# Reshaping an antibody against a zinc ribbon protein

The surface this antibody covered was a patchwork of loops and helices, mixing hydrophobic side chains with polar groups and exposed backbone. It belonged to a putative zinc ribbon domain-containing protein from Lactobacillales.

Target sequence: MAQKVFCQSCGMPLQNKADFGTNKDGSFSTEYCSYCYLNGEFVDPNATVASMIAVGEKGIEQNPQMGKITKFFLKKMYPMQVKNLKRWK

Starting heavy and light variable domains: VH: QVQLQESGPGLVKPSETLSLTCTVSGFSIEDDHTHWVRQAPGKGLEWLGVILSEELTFYNTPFTSRLTISVDTSKNQFSLKLSSVTAADTAVYYCARRDADPNFHWGQGTLVTVSS VL: EIVLTQSPDFQSVTPKEKVTITCRASQSVGLLFHWYQQKPDQSPKLLIKHASELVSGIPSRFSGSGSGTDFTLTINSLEAEDAATYYCQQELIGFSTFGQGTKLEIK

Folding the sequences together gives this model.
């Protein structure tokens, strides 16, 4: 099973080309998604770990590919997972 | 060049399921994110959802119980199903592709009328 | 849910005038914010991405500004072909919404 790479800002899995954000030189980021990172900068530099957790919990809840039990446990674990992401340490 | 084309029945009866296909050419559908958006006659744009990958989709909250968005990579197609339709679901339905820049590439749209 | 509120809903304008359309988000979206133009019977057309980046091929009379919650689209010298409906869009973490639209007509 291939190891997934996750956005170090929001926790979104990175797989497809459009998932990756961009560095200052226009190359793709290896660490941040296209919804968090643009031209070497975070698109919302005033975001906090709390605001990021709130947005990500909505994303978990709104994903129909994920079962109810998985959503429940992931939402419980997600705050700690975000706090351990590179952007927030 | 990237092209998106919506297709499906133009008329659907109330309580039935609206079913649409978006056919993409010019790029692999695995590279980009595909949105579905609708617009009732004379009204604004209403976002329905996005598929980022086969395992990651988001639906707009009012539609979570009725909407299914899926992808068939072998046919280079996206599908939208909306169950239990009413006259309020009459709209032009668009698919739109978001790339990494981002650029948004829109289909021409297809009108679906819900009527007895 | 993030609500985008545009102002005005409708504006009748004389050619060559400056037009300003605003969009307010119910919470910060940073720079994940775009402007679209839609003419009758056409698909939406992206004008401005990331609040202020002009899309290639869009006339320079269009500009955008703002970040966070308050955003502005400006048409510096209105042309007749700019009669259209304009929408703002946010896409925070992939989840998107549109403003209700602003219709511009030429006097």
């Amino acid at each position: 099973m291939a190891q997934k790479v996750f956005c170090q800002s929001c926790g979104m899995p990175l797989q497809n080309k459009a998932d990756f954000g961009t560095n200052k030189d226009g190359s793709f980021s290896t660490e941040y998604c296209s919804y968090c990172y643009l031209n070497g900068e975070f698109v919302d530099p005033n975001a906090t770990v709390a605001s990021m957790i709130a947005v990500g919990e909505k994303g978990i809840e709104q994903n129909p590919q994920m079962g109810k039990i998985t959503k429940f446990f992931l939402k419980k674990m997600y705050p700690m997972q975000v706090k351990n992401l590179k952007r927030w340490k | 060049q990237v092209q998106l084309q919506e297709s499906g029945p133009g008329l659907v009866k109330p309580s039935e399921t609206l079913s649409l296909t978006c056919t993409v050419s010019g790029f692999s559908i695995e590279d980009d994110h595909t949105h579905w958006v609708r617009q009732a006659p004379g009204k604004g744009l209403e976002w329905l959802g996005v598929i980022l990958s086969e395992e990651l989709t988001f639906y707009n909250t009012p539609f979570t119980s009725r909407l299914t968005i899926s992808v068939d990579t072998s046919k280079n197609q996206f599908s939208l199903k909306l169950s239990s339709v009413t006259a309020a679901d009459t709209a032009v339905y668009y698919c739109a592709r978001r790339d990494a820049d981002p650029n948004f590439h829109w289909g021409q749209g297809t009108l679906v009328t819900v009527s007895s | 849910e993030i609500v985008l509120t545009q102002s005005p809903d409708f504006q009748s304008v004389t050619p060559k005038e400056k037009v300003t359309i605003t969009c307010r988000a119910s919470q910060s979206v940073g720079l994940l914010f775009h402007w679209y133009q839609q003419k009758p019977d056409q698909s939406p057309k992206l004008l401005i991405k990331h609040a202020s980046e002009l899309v290639s091929g869009i006339p320079s009379r269009f500009s955008g500004s703002g970040s966070g919650t308050d955003f502005t689209l400006t048409i510096n010298s209105l042309e007749a072909e700019d009669a259209a409906t304009y929408y703002c869009q946010q896409e925070l973490i992939g989840f998107s919404t549109f403003g209700q639209g602003t219709k511009l007509e030429i006097k």

All structures and binding effects here were predicted by computation, not measured in a laboratory. Numbering is sequential along each chain, without an antibody scheme. Binder residues are marked heavy or light, and all others belong to the target. Each trial mutated the parent sequence, meaning the best design so far, and only improvements were carried forward.

## Trial 1: heavy D to W at position 31; light L to F at position 32

Heavy D31 touched K17 and shared a backbone hydrogen bond with A18, while light L32 lay against Y35 and V43. After both mutations, the binder was predicted to hold on about as tightly as the parent sequence, which stayed.

Heavy W31 touched N16 instead, and light F32 exchanged Y35 for D44. Gains and losses may have cancelled.

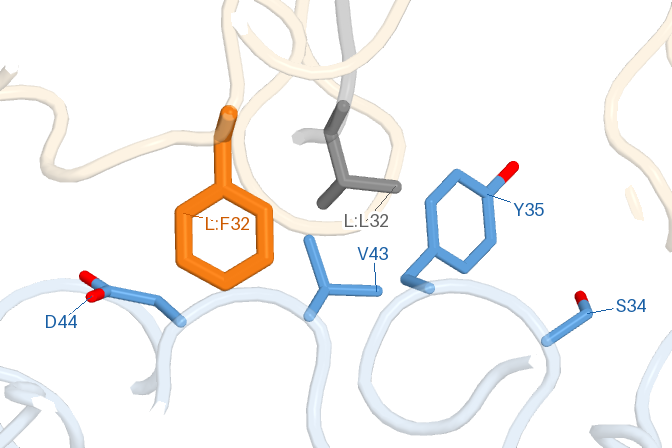
Light L to F at position 32, old side chain gray and new orange, with target Y35, V43 and D44 in blue. Here and below, any dashes link polar atoms that lie close in one sampled model; the text follows the consensus of the predictions, so the two can differ.

## Trial 2: heavy H to L at position 33; light G to W at position 94

Heavy H33 hydrogen-bonded to D19 and Y35, and light G94 grazed Y35. The variant showed greatly reduced predicted binding.

No reliable bound arrangement emerged. Leucine cannot supply histidine's hydrogen bonds, and tryptophan may have crowded the interface.

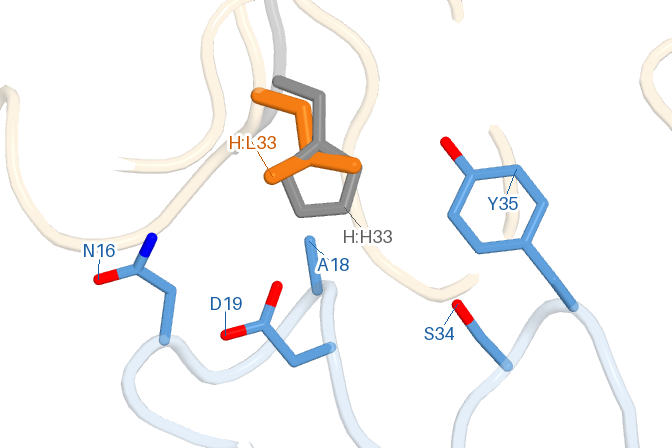
Heavy H to L at position 33, with target A18, D19 and Y35.

## Trial 3: heavy E to D at position 30, D to R at 31, F to K at 58, R to Y at 98

Heavy E30 and D31 contacted the N16 to A18 stretch, heavy F58 met G59 and N63, and heavy R98 hydrogen-bonded to S34 while resting on Y35. The computed interface was far worse than the parent sequence's.

The binder could not be placed confidently, leaving the cause unresolved.

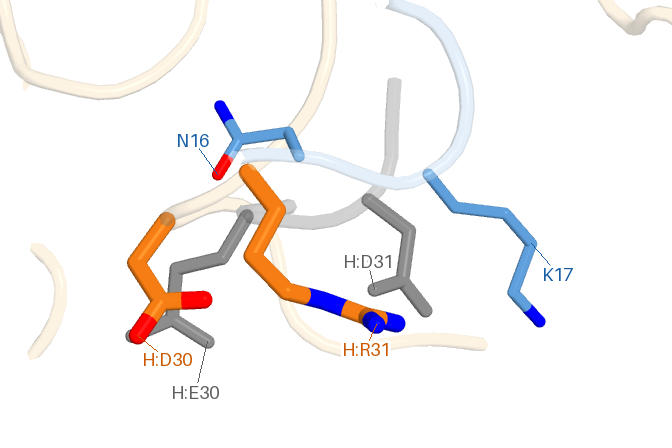
Heavy E to D at position 30 and D to R at 31, overlaid on the earlier pose, with target N16 and K17.

## Trial 4: heavy D to W at position 32, T to H at 57, D to V at 101; light G to F at 94

Heavy T57 touched P64 and Q65, whereas the other three only skimmed the target. With these mutations, the modelled interaction was undermined.

Light F94 reached C10, M12 and Y35, but heavy H57 lost P64, and heavy H33 stopped packing against Y35. The added bulk may have unsettled existing contacts.

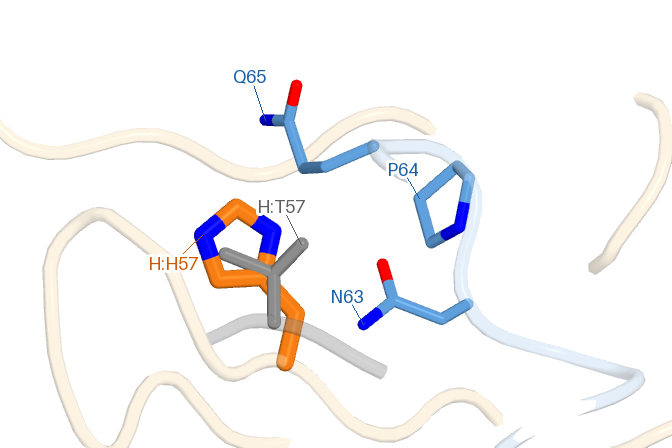
Heavy T to H at position 57, with target N63, P64 and Q65.

## Trial 5: light L to I at position 31

Light L31 shared a backbone hydrogen bond with V43. Put simply, isoleucine was predicted to make the binder stick more tightly, and it entered the parent sequence.

Light I31 kept that bond and also packed against V43. Branching nearer the backbone probably put its hydrophobic surface within reach of the valine.

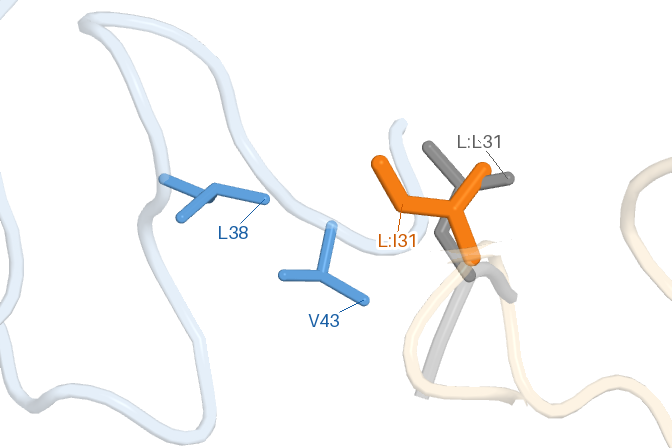
Light L to I at position 31, with target L38 and V43.

## Trial 6: heavy D to G at position 31, R to V at 98

Heavy D31 contacted K17 and A18, and heavy R98 engaged S34 and Y35. After these mutations, the binder was expected to hold on more loosely than the parent sequence.

Heavy G31 kept the backbone bond to A18, but heavy V98 merely brushed A18, and heavy H33 lost Y35. Weaker support around that tyrosine was a plausible cause.

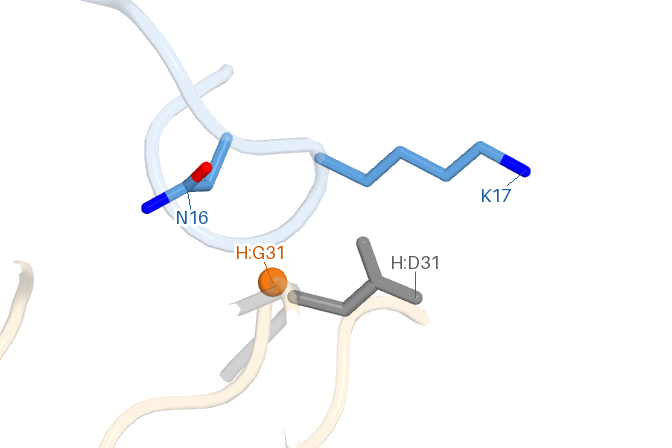
Heavy D to G at position 31, with target N16 and K17.

## Trial 7: heavy D to K at position 31, L to Q at 56, Y to V at 59, A to M at 100

Heavy D31 contacted K17 and A18, heavy L56 covered M12 and P13, heavy Y59 met P64, and heavy A100 touched K17 and F28. The variant showed sharply reduced computed binding.

Heavy M100 added A18 and heavy V59 bonded to Q62, but heavy Q56 left M12 and P13 for a backbone bond to Q65. Lost hydrophobic packing may have outweighed the additions.

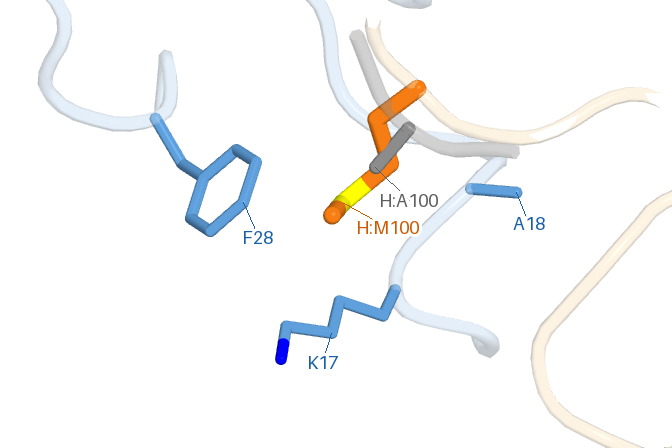
Heavy A to M at position 100, with target K17, A18 and F28.

## Trial 8: heavy E to N at position 54

Heavy E54 scarcely reached Q65. With asparagine, the predicted interface was worse than the parent sequence's.

Heavy N54 bonded to the P13 backbone and touched Q15, while heavy S53 gained bonds to N16 and D19. However, heavy H33 lost its bonds to D19 and Y35, and heavy L52 its bond to N16. In this setting, the exchange apparently cost more than it returned.

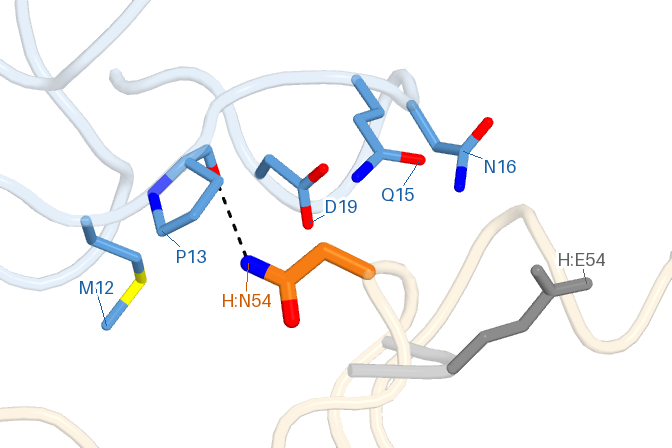
Heavy E to N at position 54, the old binder overlaid on the new pose, with target P13, Q15 and D19.

## Trial 9: heavy E to N at position 54, T to M at 57, F to Y at 58

Heavy E54 grazed Q65, heavy T57 touched P64 and bonded to Q65, and heavy F58 rested on G59. Together, the mutations reinforced the modelled interaction and were carried forward.

Heavy N54 engaged P13, Q15 and D19. Heavy M57 lay along P64 and Q65, bonding to the latter through its backbone, and heavy Y58 retained G59. Since asparagine alone had hurt, one or both companions probably made the difference.

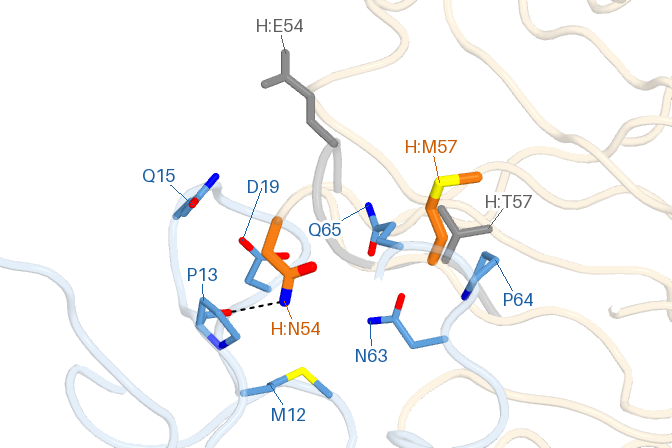
Heavy E to N at position 54 and T to M at 57, with target P13, D19, P64 and Q65.

## Trial 10: heavy E to G at position 55, P to Q at 102

Heavy E55 bonded to Q65 through its backbone, and heavy P102 had no consistent contact. In short, the pair made the binder stick more tightly in the prediction, and both were kept.

Heavy G55 preserved the bond, which needed no side chain, and heavy Q102 reached S34. Either that contact or glycine's backbone freedom could have helped.

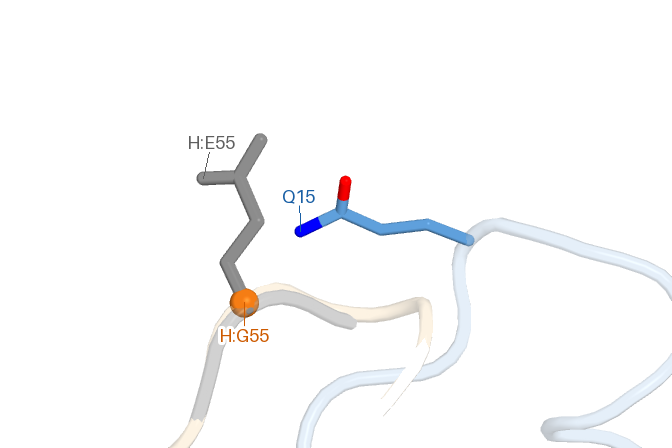
Heavy E to G at position 55, with target Q15.

## Trial 11: heavy H to M at position 33, Y to Q at 59; light S to N at 28

Heavy H33 now bonded to the A18 backbone and touched D19 and Y35. Heavy Y59 engaged Q62 and P64, and light S28 bonded to D44. After the mutations, the predicted hold was looser than the parent sequence's.

Heavy Q59 and light N28 preserved their contacts, but heavy M33 lost the A18 bond and D19, making it the likeliest cause.

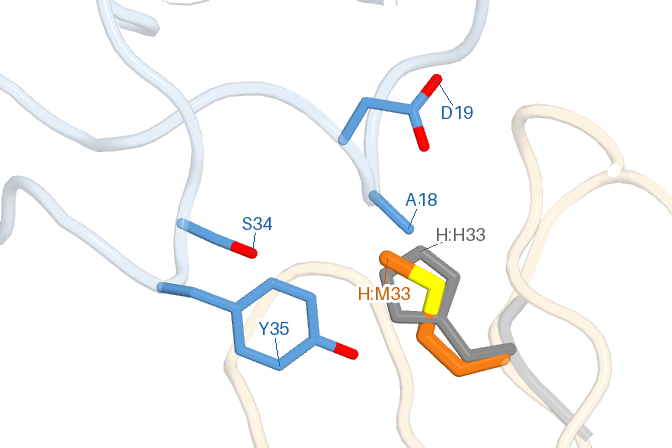
Heavy H to M at position 33, with target A18, D19 and Y35.

## Trial 12: heavy R to S at position 98; light S to G at 28, G to L at 94, F to M at 95

Heavy R98 engaged S34 and Y35, light S28 bonded to D44, light G94 skimmed Y35, and light F95 covered K58, G59 and Q62. The variant showed reduced predicted binding.

Heavy S98 and light G28 lost those hydrogen bonds, light L94 found no lasting partner, and light M95 kept only Q62. Several losses probably added up.

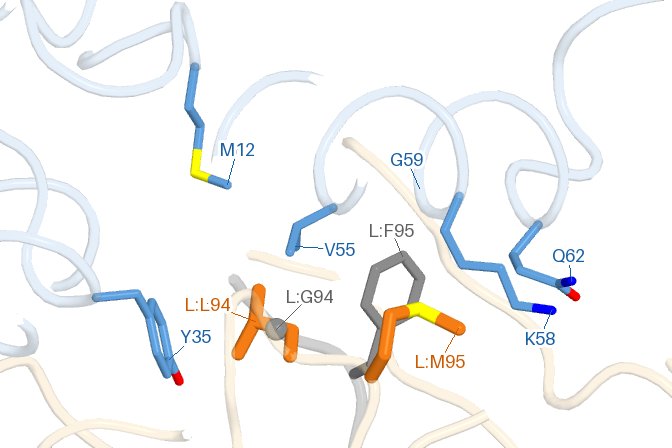
Light G to L at position 94 and F to M at 95, with target Y35, K58, G59 and Q62.

## Trial 13: heavy M to N at position 57, Y to V at 58

Heavy M57 lay along P64 and Q65, and heavy Y58 covered G59. The computed interface came out worse than the parent sequence's.

Heavy N57 kept both partners, but heavy V58 lost G59. Valine was probably too short to cover the backbone that a glycine leaves exposed.

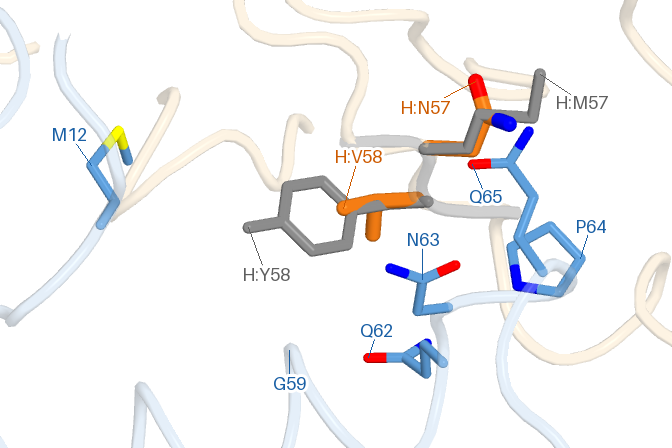
Heavy M to N at position 57 and Y to V at 58, with target G59, P64 and Q65.

## Trial 14: light G to N at position 30, G to F at 94

Light G30 brushed V43 and D44, as light G94 did Y35. These mutations undermined the predicted interaction.

Light N30 packed against V43 and D44. Light F94 met M12 and Y35, exactly the partners heavy L52 lost, suggesting that the two chains competed for space.

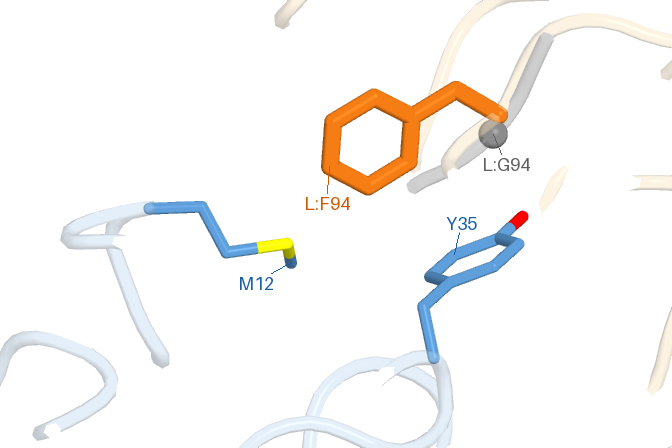
Light G to F at position 94, with target M12 and Y35.

## Trial 15: light I to L at position 93

Light I93 rested against V55. Put simply, leucine left the binder predicted to stick much as before, so the parent sequence stayed.

Light L93 touched C10 as well as V55. This hydrophobic patch seemed to accept either shape.

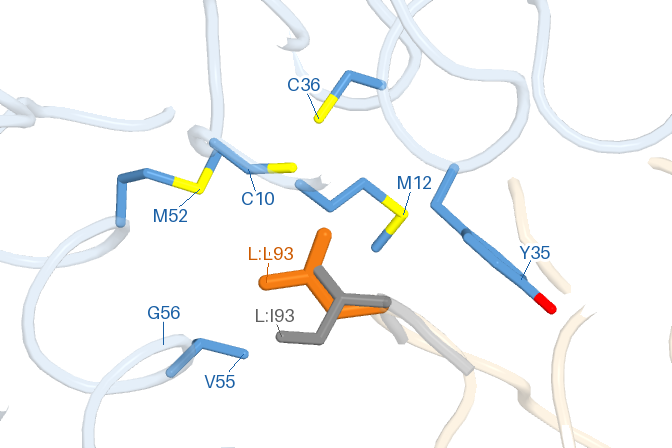
Light I to L at position 93, with target C10, M12 and V55.

## Trial 16: heavy M to T at position 57, R to N at 98; light I to W at 31, F to R at 95

Heavy M57 contacted P64 and Q65, heavy R98 engaged S34 and Y35, light I31 met V43, and light F95 covered K58, G59 and Q62. Afterwards, the binder was expected to hold on far more loosely than the parent sequence.

Its placement was too uncertain for contacts to explain the result.

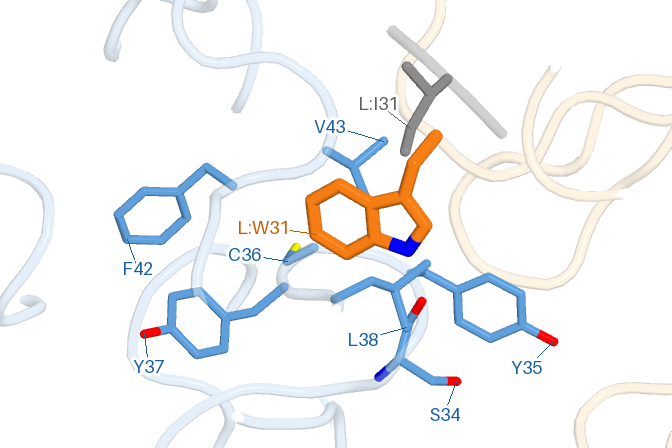
Light I to W at position 31, overlaid on the earlier pose, with target Y35, L38 and V43.

## Trial 17: light F to L at position 33, V to I at 55, L to Q at 92, F to L at 95

Light F33 and light V55 had no consistent contacts. Light L92 touched target V55, and light F95 covered K58, G59 and Q62. The variant showed improved predicted binding and became the parent sequence.

Light Q92 and L95 retained those partners, while light L33 and I55 still had none. Light I93 gained M12 and heavy Y58 gained N63, suggesting a subtle settling that no single mutation could claim.

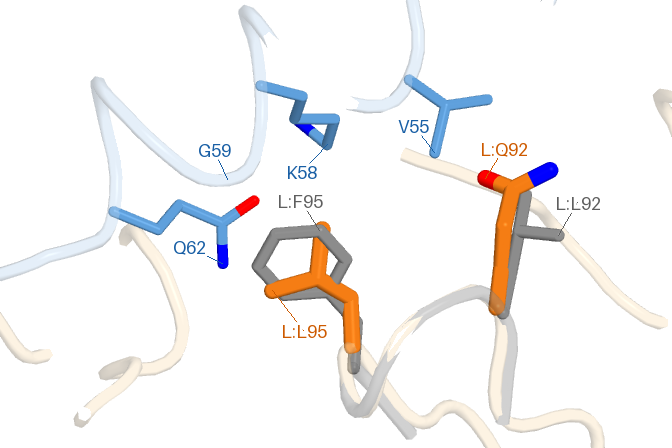
Light L to Q at position 92 and F to L at 95, with target V55, K58, G59 and Q62.

## Trial 18: heavy L to Y at position 56, M to H at 57; light S to N at 28, G to Y at 94

Heavy L56 touched P13, heavy M57 met P64 and Q65, light S28 bonded to D44, and light G94 grazed Y35. The modelled interface was far worse than the parent sequence's.

The first three replacements kept their contacts. Light Y94 reached M12, Y35 and G59, while heavy L52 and N54 lost packing, again suggesting crowding.

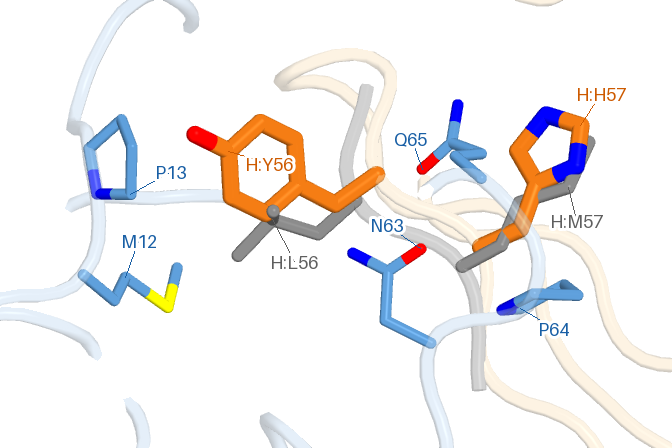
Heavy L to Y at position 56 and M to H at 57, with target P13, P64 and Q65.

## The resulting design

The best design came from trial 17 and also carried the mutations of trials 5, 9 and 10. Its predicted binding was far better than the starting design's, with a confidently modelled interface.

Final sequence: VH: QVQLQESGPGLVKPSETLSLTCTVSGFSIEDDHTHWVRQAPGKGLEWLGVILSNGLMYYNTPFTSRLTISVDTSKNQFSLKLSSVTAADTAVYYCARRDADQNFHWGQGTLVTVSS VL: EIVLTQSPDFQSVTPKEKVTITCRASQSVGILLHWYQQKPDQSPKLLIKHASELISGIPSRFSGSGSGTDFTLTINSLEAEDAATYYCQQEQIGLSTFGQGTKLEIK

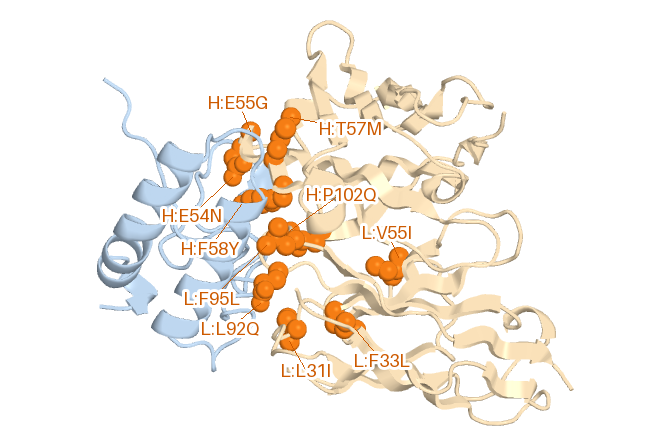
The final complex, target pale blue and binder pale orange, with side chains changed from the start as orange spheres.

## What this target wants from a binder

Around target A18, S34 and Y35, the predictions favored heavy H33 and R98, side chains that both packed and hydrogen-bonded, and a glycine at light 94 that seemed to leave room for heavy L52. Every variant replacing the histidine, arginine or glycine fared worse, although none tested such a mutation alone.

They also favored aliphatic side chains at light 31 against V43, light 93 against target V55, and heavy 56 against P13, plus an aromatic ring at heavy 58 over G59. Either leucine or phenylalanine at light 95 covered the neighboring helix surface. Polar heavy N54 was favored only alongside heavy M57 and Y58, in a loop whose backbone bonded to N16, Q62 and Q65.

The predictions argued against adding bulk at light 94, shortening heavy 98, removing hydrogen bonding at heavy 33, and assuming that a new contact helps without checking what it displaced.